Student: Which surface of the target, an anti-anti-sigma factor from Streptomycetaceae, does this 76-residue minibinder cover?

The target sequence: MSTQHDAPGDPLAGELPRIVAPHGDLDADTLGPLRHALTEAADAGQVVVLDARGITFADSSFLNLLLSTHQRTDLRVAAVPPQLARLLRIVGVDQVLKVYTTAEEALTA

The starting binder: MSVFEEFEDEEDRELLDLVVRDKEYDEPLREALEEKGIISFEKVFRYVEKLLENFSEEELRKEGEKAKRRWKARSQ

Predicted starting complex, target first:
Amino acid sequence: MSTQHDAPGDPLAGELPRIVAPHGDLDADTLGPLRHALTEAADAGQVVVLDARGITFADSSFLNLLLSTHQRTDLRVAAVPPQLARLLRIVGVDQVLKVYTTAEEALTA
Amino acid sequence: MSVFEEFEDEEDRELLDLVVRDKEYDEPLREALEEKGIISFEKVFRYVEKLLENFSEEELRKEGEKAKRRWKARSQ
């Protein structure tokens, strides 16, 4: 069942994880909605689970956003597609971020 | 073909072209990873710096678009 988005100012918002599941290509031109969602969750102090299974392309703009979010709140990244996982490894970002095989694992960490 | 021999896997070098695709290279990313002592990141930044020294922004953007096309082909 779909639930409504957590309302701004909800006193329990910081206790509930925020699941964010972007789809498609992520570059500077398409990153805005994800940036907004991650910024909102970080402002609320929420644990964020980023479900990456639908990401079909990403570049350094996406990597910078993840690292910025990681510095601001508990960011957990899950279900990273193979090519993105390889990019994270080559750059070394996988040694900074918390990465999980599934979103379920990330939620229960 | 890379001007840098530090990356022996051609697929890895091609993926690194994605780092230069966005000309707004983020110095905070570099600083965060260097503080962690991540050696592969030092090689990445030397690669990026040499590309920036040898190629115009327009050429680097085109290389990044080629890298995106290769990514999409491999991810089919």
């Amino acid at each position: 069942m779909s639930t409504q988005h957590d309302a701004p100012g909800d006193p329990l918002a910081g206790e509930l994880p925020r699941i964010v599941a972007p789809h498609g290509d992520l570059d500077a031109d398409t990153l805005g909605p994800l940036r907004h969602a991650l910024t909102e969750a970080a402002d609320a102090g929420q644990v964020v689970v980023l479900d990456a299974r639908g990401i079909t392309f990403a570049d350094s703009s996406f990597l910078n956003l993840l690292l910025s979010t990681h510095q601001r709140t508990d960011l957990r990244v899950a279900a990273v597609p193979p090519q993105l996982a390889r990019l994270l490894r080559i750059v070394g970002v996988d040694q900074v971020l918390k990465v999980y095989t599934t979103a379920e694992e990330a939620l229960t960490a | 073909m890379s001007v840098f021999e530090e990356f022996e896997d051609e697929e890895d070098r091609e993926l690194l072209d994605l780092v230069v695709r966005d000309k707004e290279y983020d110095e905070p990313l570099r600083e965060a990873l260097e503080e962690k002592g991540i050696i592969s990141f030092e090689k990445v930044f030397r690669y990026v710096e040499k590309l920036l020294e040898n190629f115009s922004e327009e050429e680097l953007r085109k290389e990044g678009e080629k890298a995106k096309r290769r990514w999409k082909a491999r991810s089919q």

Tutor: It covers a largely nonpolar helical face that includes Leu67, Leu87, Ile90 and Val93, with the positively charged Arg86 alongside. Nearby target loops supply Phe57 and the acidic Asp25, Asp27 and Asp59. Every structure and every verdict on binding here comes from prediction, not measurement. Each mutant is made from, and compared with, the best design so far, called the working design.

Student: What does the binder replacement p.Trp71Gln do?

Tutor: Trp71, in the binder's fourth helix, rests against target Phe57, Gln83, Leu84 and Leu87 and hydrogen-bonds to the backbone of Thr56. With glutamine, the modelled interface deteriorates, so tryptophan stays. The mutant cannot be placed reliably, but glutamine probably cannot cover the nonpolar surface that the broad indole ring does.

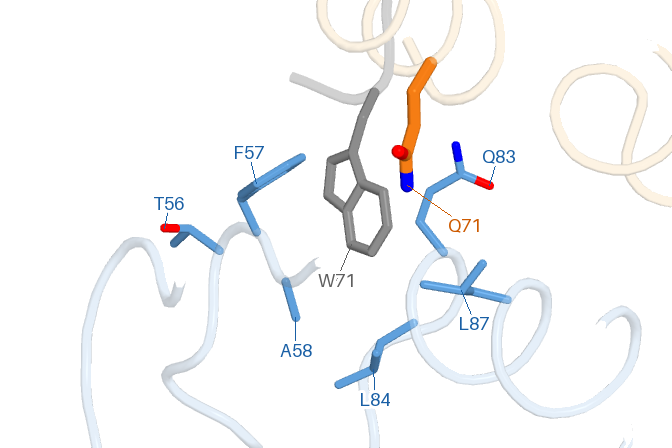
The p.Trp71Gln mutant overlaid on the earlier pose, with the old side chain gray, the new one orange, and target residues including Thr56, Phe57 and Leu84 blue. The close-ups each come from a single predicted structure, whose polar contacts are dashed; the text follows the consensus of the predictions, so the two can differ.

Student: And p.Ile38Met?

Tutor: Ile38 lies in a binder loop, touching target Gly92 and Gln95. The modelled interface is about the same, and isoleucine is kept. Where methionine would sit is uncertain, though one nonpolar side chain may simply stand in for another.

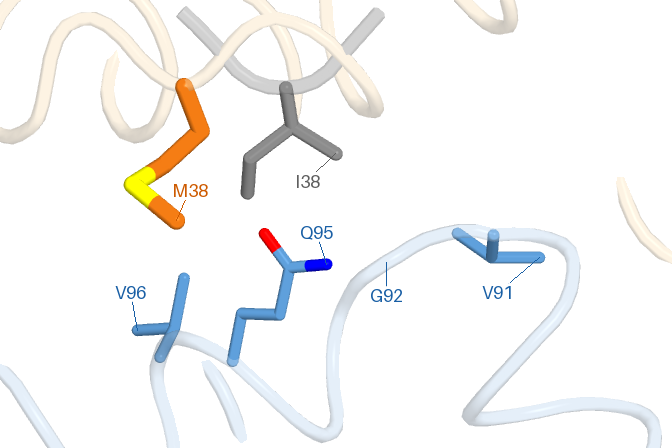
The p.Ile38Met site beside target Gly92, Gln95 and Val96.

Student: What about p.Arg21Asn?

Tutor: From another binder loop, Arg21 forms salt bridges with target Asp27 and Asp59. The modelled interface deteriorates, and the replacement is dropped. No dependable pose emerges, but a short, neutral asparagine would presumably give up the attraction to those acids.

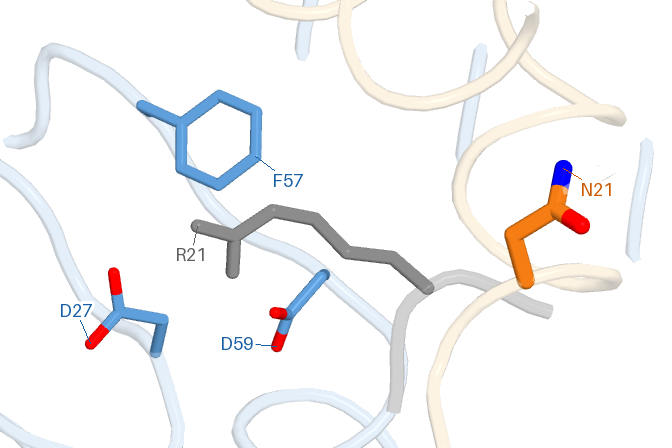
The p.Arg21Asn site with target Asp27, Phe57 and Asp59.

Student: How does p.Asp12Asn fare?

Tutor: Asp12, in the binder's first helix, pairs with target Arg86 and touches Ile90. Here the modelled interface deteriorates, so aspartate remains. The new contacts are unclear. Since asparagine is nearly the same size, the missing negative charge is the likely cause.

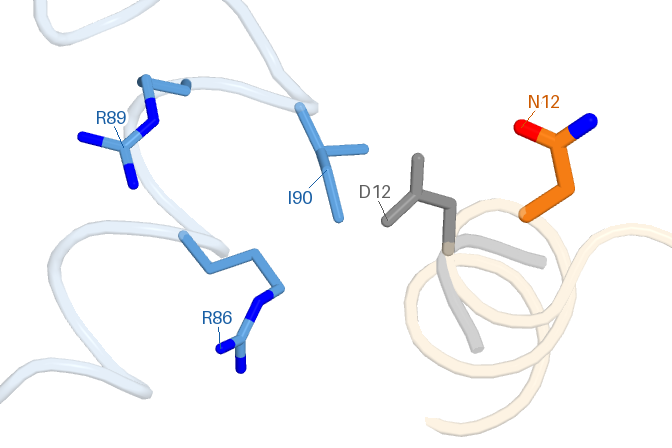
The p.Asp12Asn site with target Arg86, Arg89 and Ile90.

Student: What happens with p.Leu29Glu?

Tutor: Leu29, in the binder's second helix, leans on target Leu67. Glutamate makes the modelled interface deteriorate and is not kept. There is no trustworthy pose to inspect, but burying a charge against a nonpolar surface is generally costly, which may explain it.

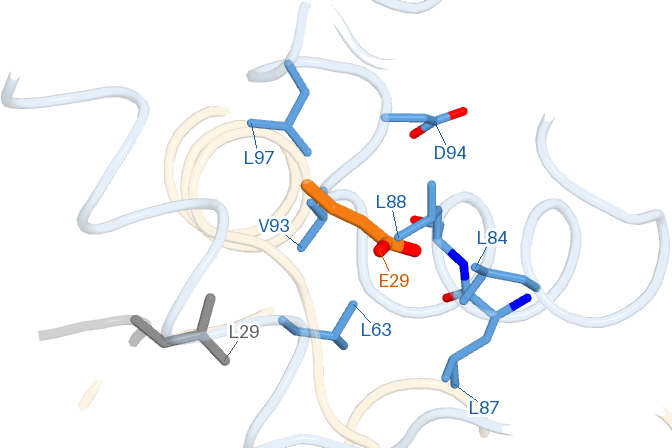
The p.Leu29Glu mutant overlaid on the earlier pose, near target Leu63, Leu87 and Val93.

Student: And p.Lys68Phe?

Tutor: Lys68, in the binder's fourth helix, makes salt bridges to target Asp25 and Asp27 while lying against Phe57. The modelled interface deteriorates, leaving the starting sequence as the working design. The mutant's placement is uncertain; a bulky, uncharged ring may be a poor neighbour for those acids.

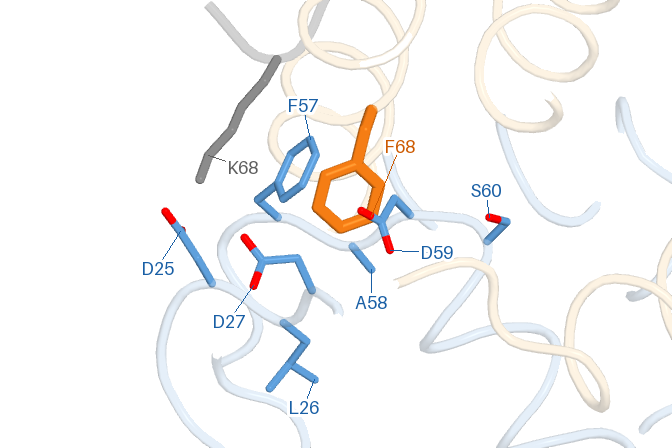
The p.Lys68Phe mutant overlaid on the earlier pose, near target Asp25, Asp27 and Phe57.

Student: What does p.Asp26Phe do?

Tutor: Asp26, in the binder's second helix, touches target Asn64. The modelled interface improves greatly, and this mutant becomes the working design. Phe26 itself has no consistent contact with the target, but binder Tyr25 now meets target Ser60, and binder Leu29 reaches target Val91. The benefit may be indirect, through how the helix sits, although the contacts do not establish that.

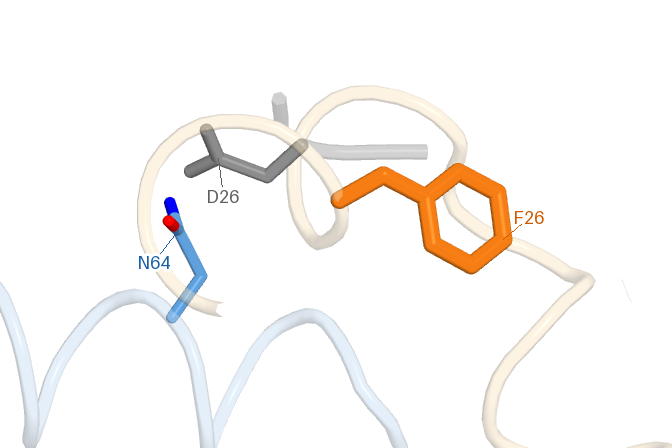
The p.Asp26Phe site beside target Asn64.

Student: How about p.Glu24Pro?

Tutor: Glu24, early in the same binder helix, makes no lasting contact with the target. The modelled interface is essentially unchanged, so glutamate stays. Proline makes no lasting contact either, while binder Asp22 comes close to the like-charged target Asp59. Proline is often tolerated near the start of a helix, which may apply here.

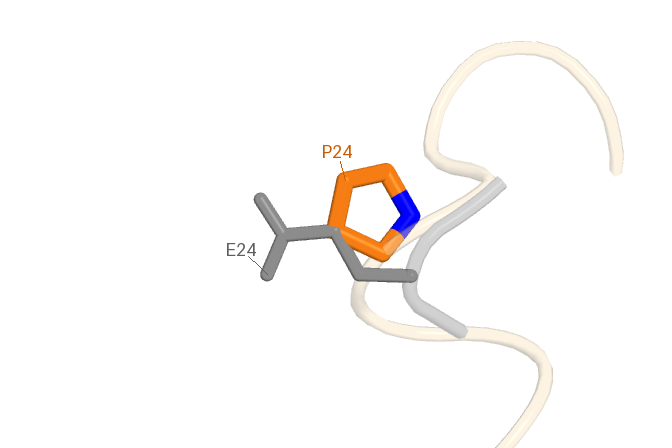
The p.Glu24Pro site, with the old binder overlaid on the new pose and no target residue close enough to draw.

Student: What comes of p.Lys68Met?

Tutor: In the working design, Lys68 still bridges to target Asp25 and Asp27, and lies against Asp25 and Phe57. The modelled interface deteriorates sharply, and lysine is retained. Methionine preserves only the Phe57 contact. It has similar reach but no charge, suggesting that the salt bridges matter in this version of the binder.

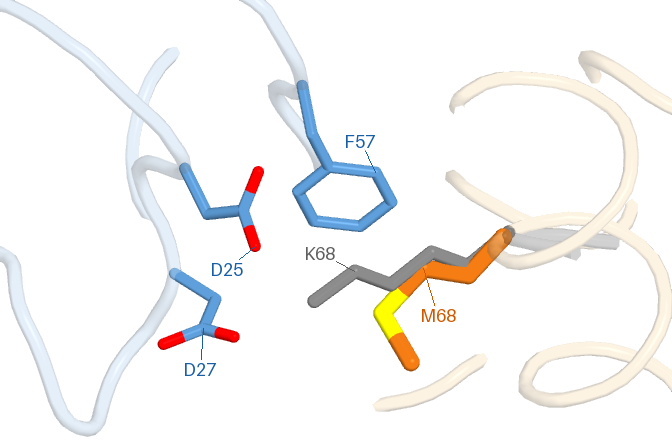
The p.Lys68Met site with target Asp25, Asp27 and Phe57.

Student: And p.Lys68Tyr?

Tutor: This removes the same lysine from the target's two aspartates and Phe57. Again the modelled interface deteriorates greatly, so the working design stands. No reliable pose is available, but tyrosine probably adds awkward bulk, with a hydroxyl that cannot substitute for a positive charge.

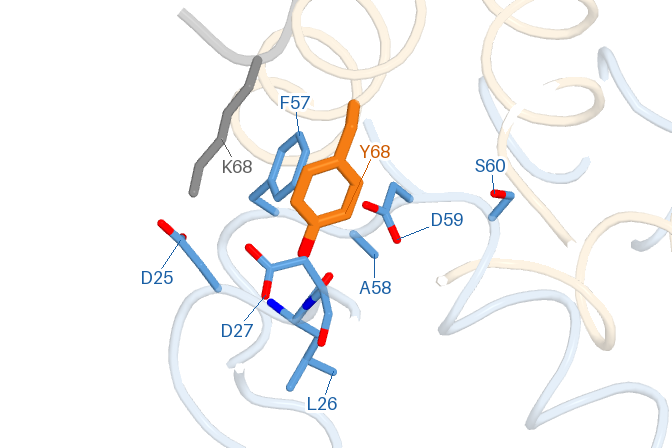
The p.Lys68Tyr mutant overlaid on the earlier pose, near target Asp25, Asp27 and Phe57.

Student: What about p.Tyr25Phe?

Tutor: Tyr25, in the binder's second helix, contacts target Ser60 and Asn64. The modelled interface improves by a large margin, and Phe25 joins Phe26 in the working design. The ring keeps both contacts and adds target Leu63, Leu67 and Val93, so shedding the hydroxyl probably lets it settle into that nonpolar patch.

Elsewhere, binder Val19 gains packing against target Ser60 and Leu87 but loses its backbone hydrogen bond to Ser60, while binder Asp22 gains a hydrogen bond to that serine. Salt bridges disappear between binder Arg21 and target Asp59, and between binder Lys68 and target Asp25.

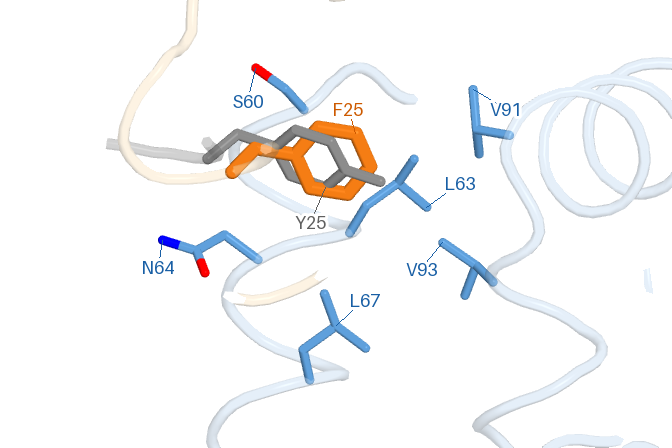
The p.Tyr25Phe site among target Ser60, Leu63, Asn64, Leu67 and Val93.

Student: How does p.Pro28Leu turn out?

Tutor: Pro28, also in the binder's second helix, only grazes target Asn64. With leucine the modelled interface improves, and the replacement is carried forward. Leu28 rests on target Leu67, likely extending the nonpolar contact area. It may also suit the helix better than proline.

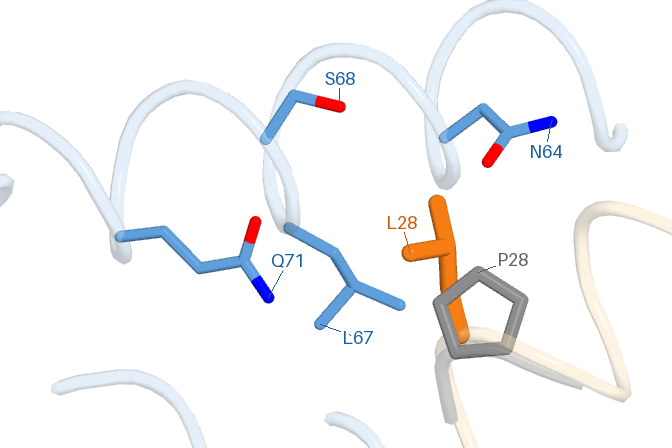
The p.Pro28Leu site with target Asn64, Leu67, Ser68 and Gln71.

Student: And p.Leu18Ala?

Tutor: Leu18, in the binder's first helix, sits against target Phe57. The modelled interface deteriorates, so leucine stays. Alanine scarcely reaches the ring and is probably too small to cover it. Binder Val19 trades packing against target Ser60 for backbone hydrogen bonding and a contact with Asp59. Binder Leu15 also loses target Ile90, and binder Asp22 loses its bond to Ser60.

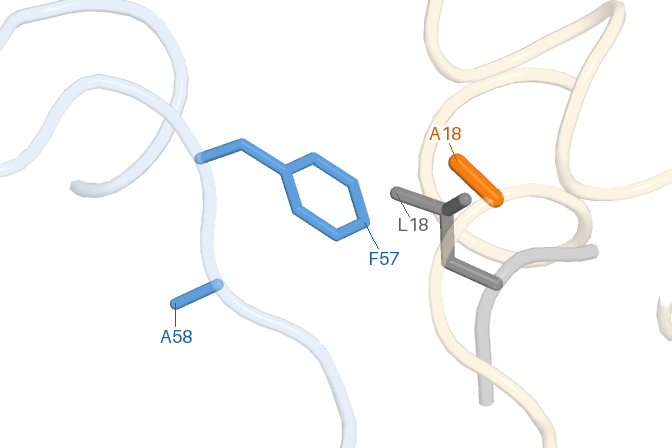
The p.Leu18Ala site beside target Phe57 and Ala58.

Student: What does p.Leu16Tyr do?

Tutor: Leu16, in that same helix, touches target Ile90. The modelled interface deteriorates, and tyrosine is not adopted. Yet it keeps the Ile90 contact, hydrogen-bonds to that residue's backbone and reaches target Val91. These contacts do not explain the result, a reminder that extra contacts need not make a better design.

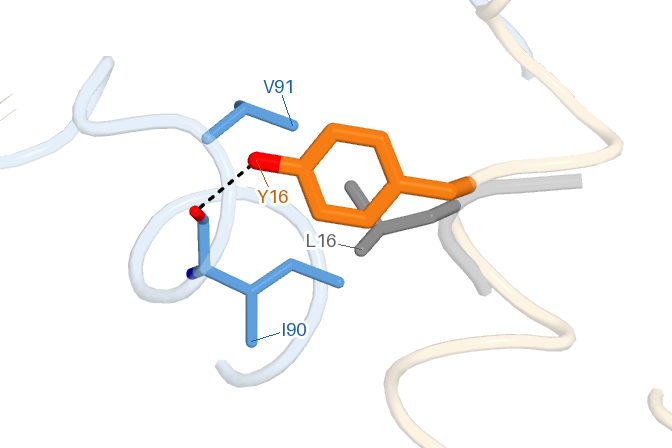
The p.Leu16Tyr site beside target Ile90 and Val91.

Student: What happens with p.Lys68Thr?

Tutor: Binder Lys68 now pairs with target Asp27 and touches Phe57. The modelled interface holds about level, and lysine remains. Threonine keeps only Phe57, but binder Leu15 gains target Gln83, binder Lys72 meets Phe57, and binder Ser75 hydrogen-bonds to the backbone of target Thr56. These gains may compensate, or lysine may matter less with its Asp25 bridge already gone. The other replacements here belong to earlier working designs, so they cannot be ranked directly against threonine.

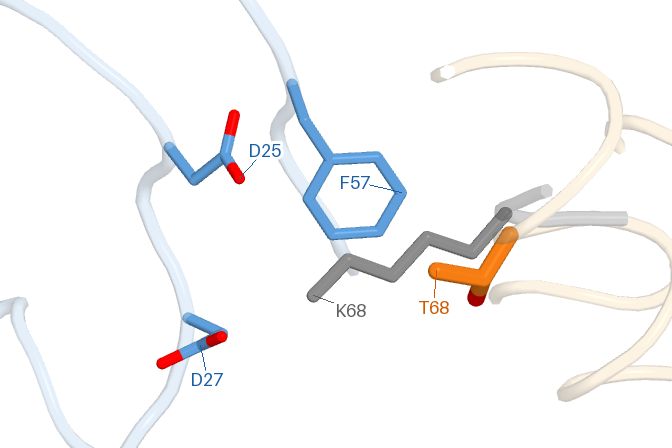
The p.Lys68Thr site with target Asp25, Asp27 and Phe57.

Student: How about p.Phe25Ile?

Tutor: Binder Phe25 nestles against target Ser60, Leu63, Leu67 and Val93. With isoleucine the modelled interface deteriorates, so the ring is kept. Ile25 touches only target Ser60 and Asn64, and binder Glu24 gains a hydrogen bond to Asn64. Being nonpolar seems insufficient here, since the shorter, branched side chain misses the hydrophobic patch.

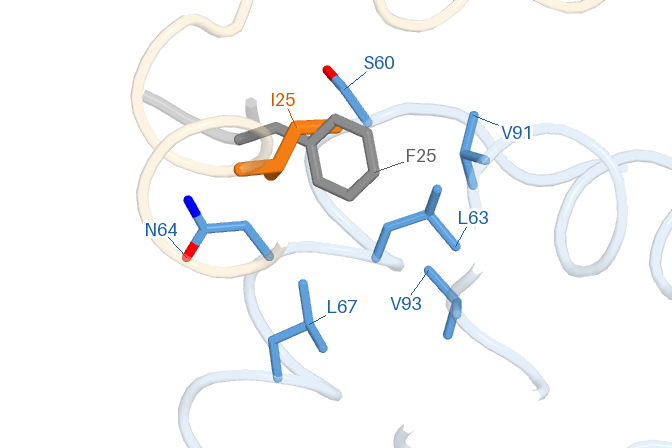
The p.Phe25Ile site among target Ser60, Leu63, Asn64, Leu67 and Val93.

Student: And p.Leu15Pro?

Tutor: Leu15, within the binder's first helix, contacts target Arg86, Leu87 and Ile90. The modelled interface deteriorates severely, and leucine stays. Proline holds no stable contact with the target. Binder Asp9 and Glu11 lose their salt bridges to Arg86, and binder Arg74 ends up near that like charge. Proline probably distorts the helix as well as removing leucine's packing.

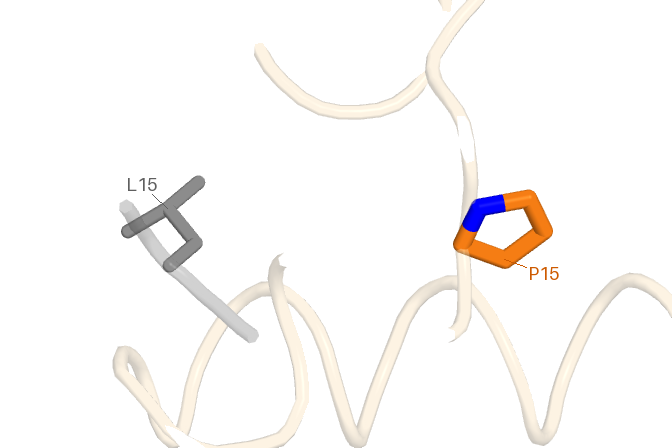
The p.Leu15Pro site, with the old binder overlaid on the new pose and no target residue close enough to draw.

Student: Which design ranks best overall?

Tutor: The one carrying p.Tyr25Phe, p.Asp26Phe and p.Pro28Leu. Its modelled interface is greatly improved over the start and is predicted with confidence.

Its sequence is: MSVFEEFEDEEDRELLDLVVRDKEFFELLREALEEKGIISFEKVFRYVEKLLENFSEEELRKEGEKAKRRWKARSQ

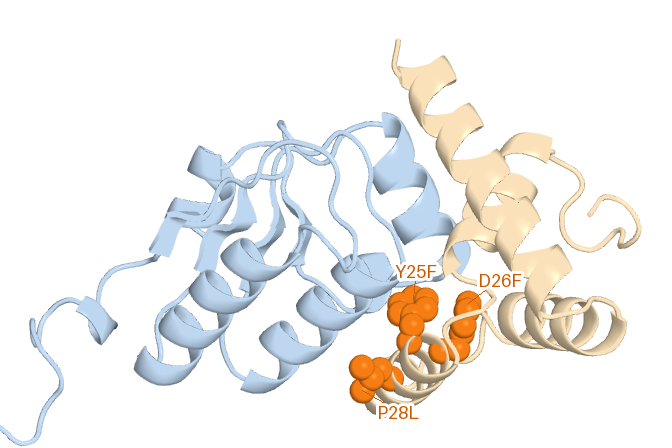
The whole final complex, with the target pale blue, the binder pale orange, and the changed side chains Phe25, Phe26 and Leu28 as orange spheres.

Student: So what does this target want from a binder?

Tutor: The predictions favor a nonpolar second helix over target Leu63, Leu67 and Val93. That means phenylalanine at binder position 25, in preference to tyrosine or isoleucine, and leucines at 28 and 29. Phenylalanine is also favored over aspartate at 26, apparently indirectly. Target Phe57 is best covered by large side chains, binder Leu18 and Trp71, while binder Leu15 and Leu16 suit the surface around target Ile90.

Around that core, the predictions favor complementary charges: binder Asp12, accompanied by Asp9 and Glu11, facing target Arg86, and binder Arg21 and Lys68 near the target's acidic loops, though threonine is tolerated at 68 in the best design. They disfavor proline at binder position 15, glutamate at 29, smaller side chains at 18 and 71, tyrosine at 16, and aromatic rings at 68.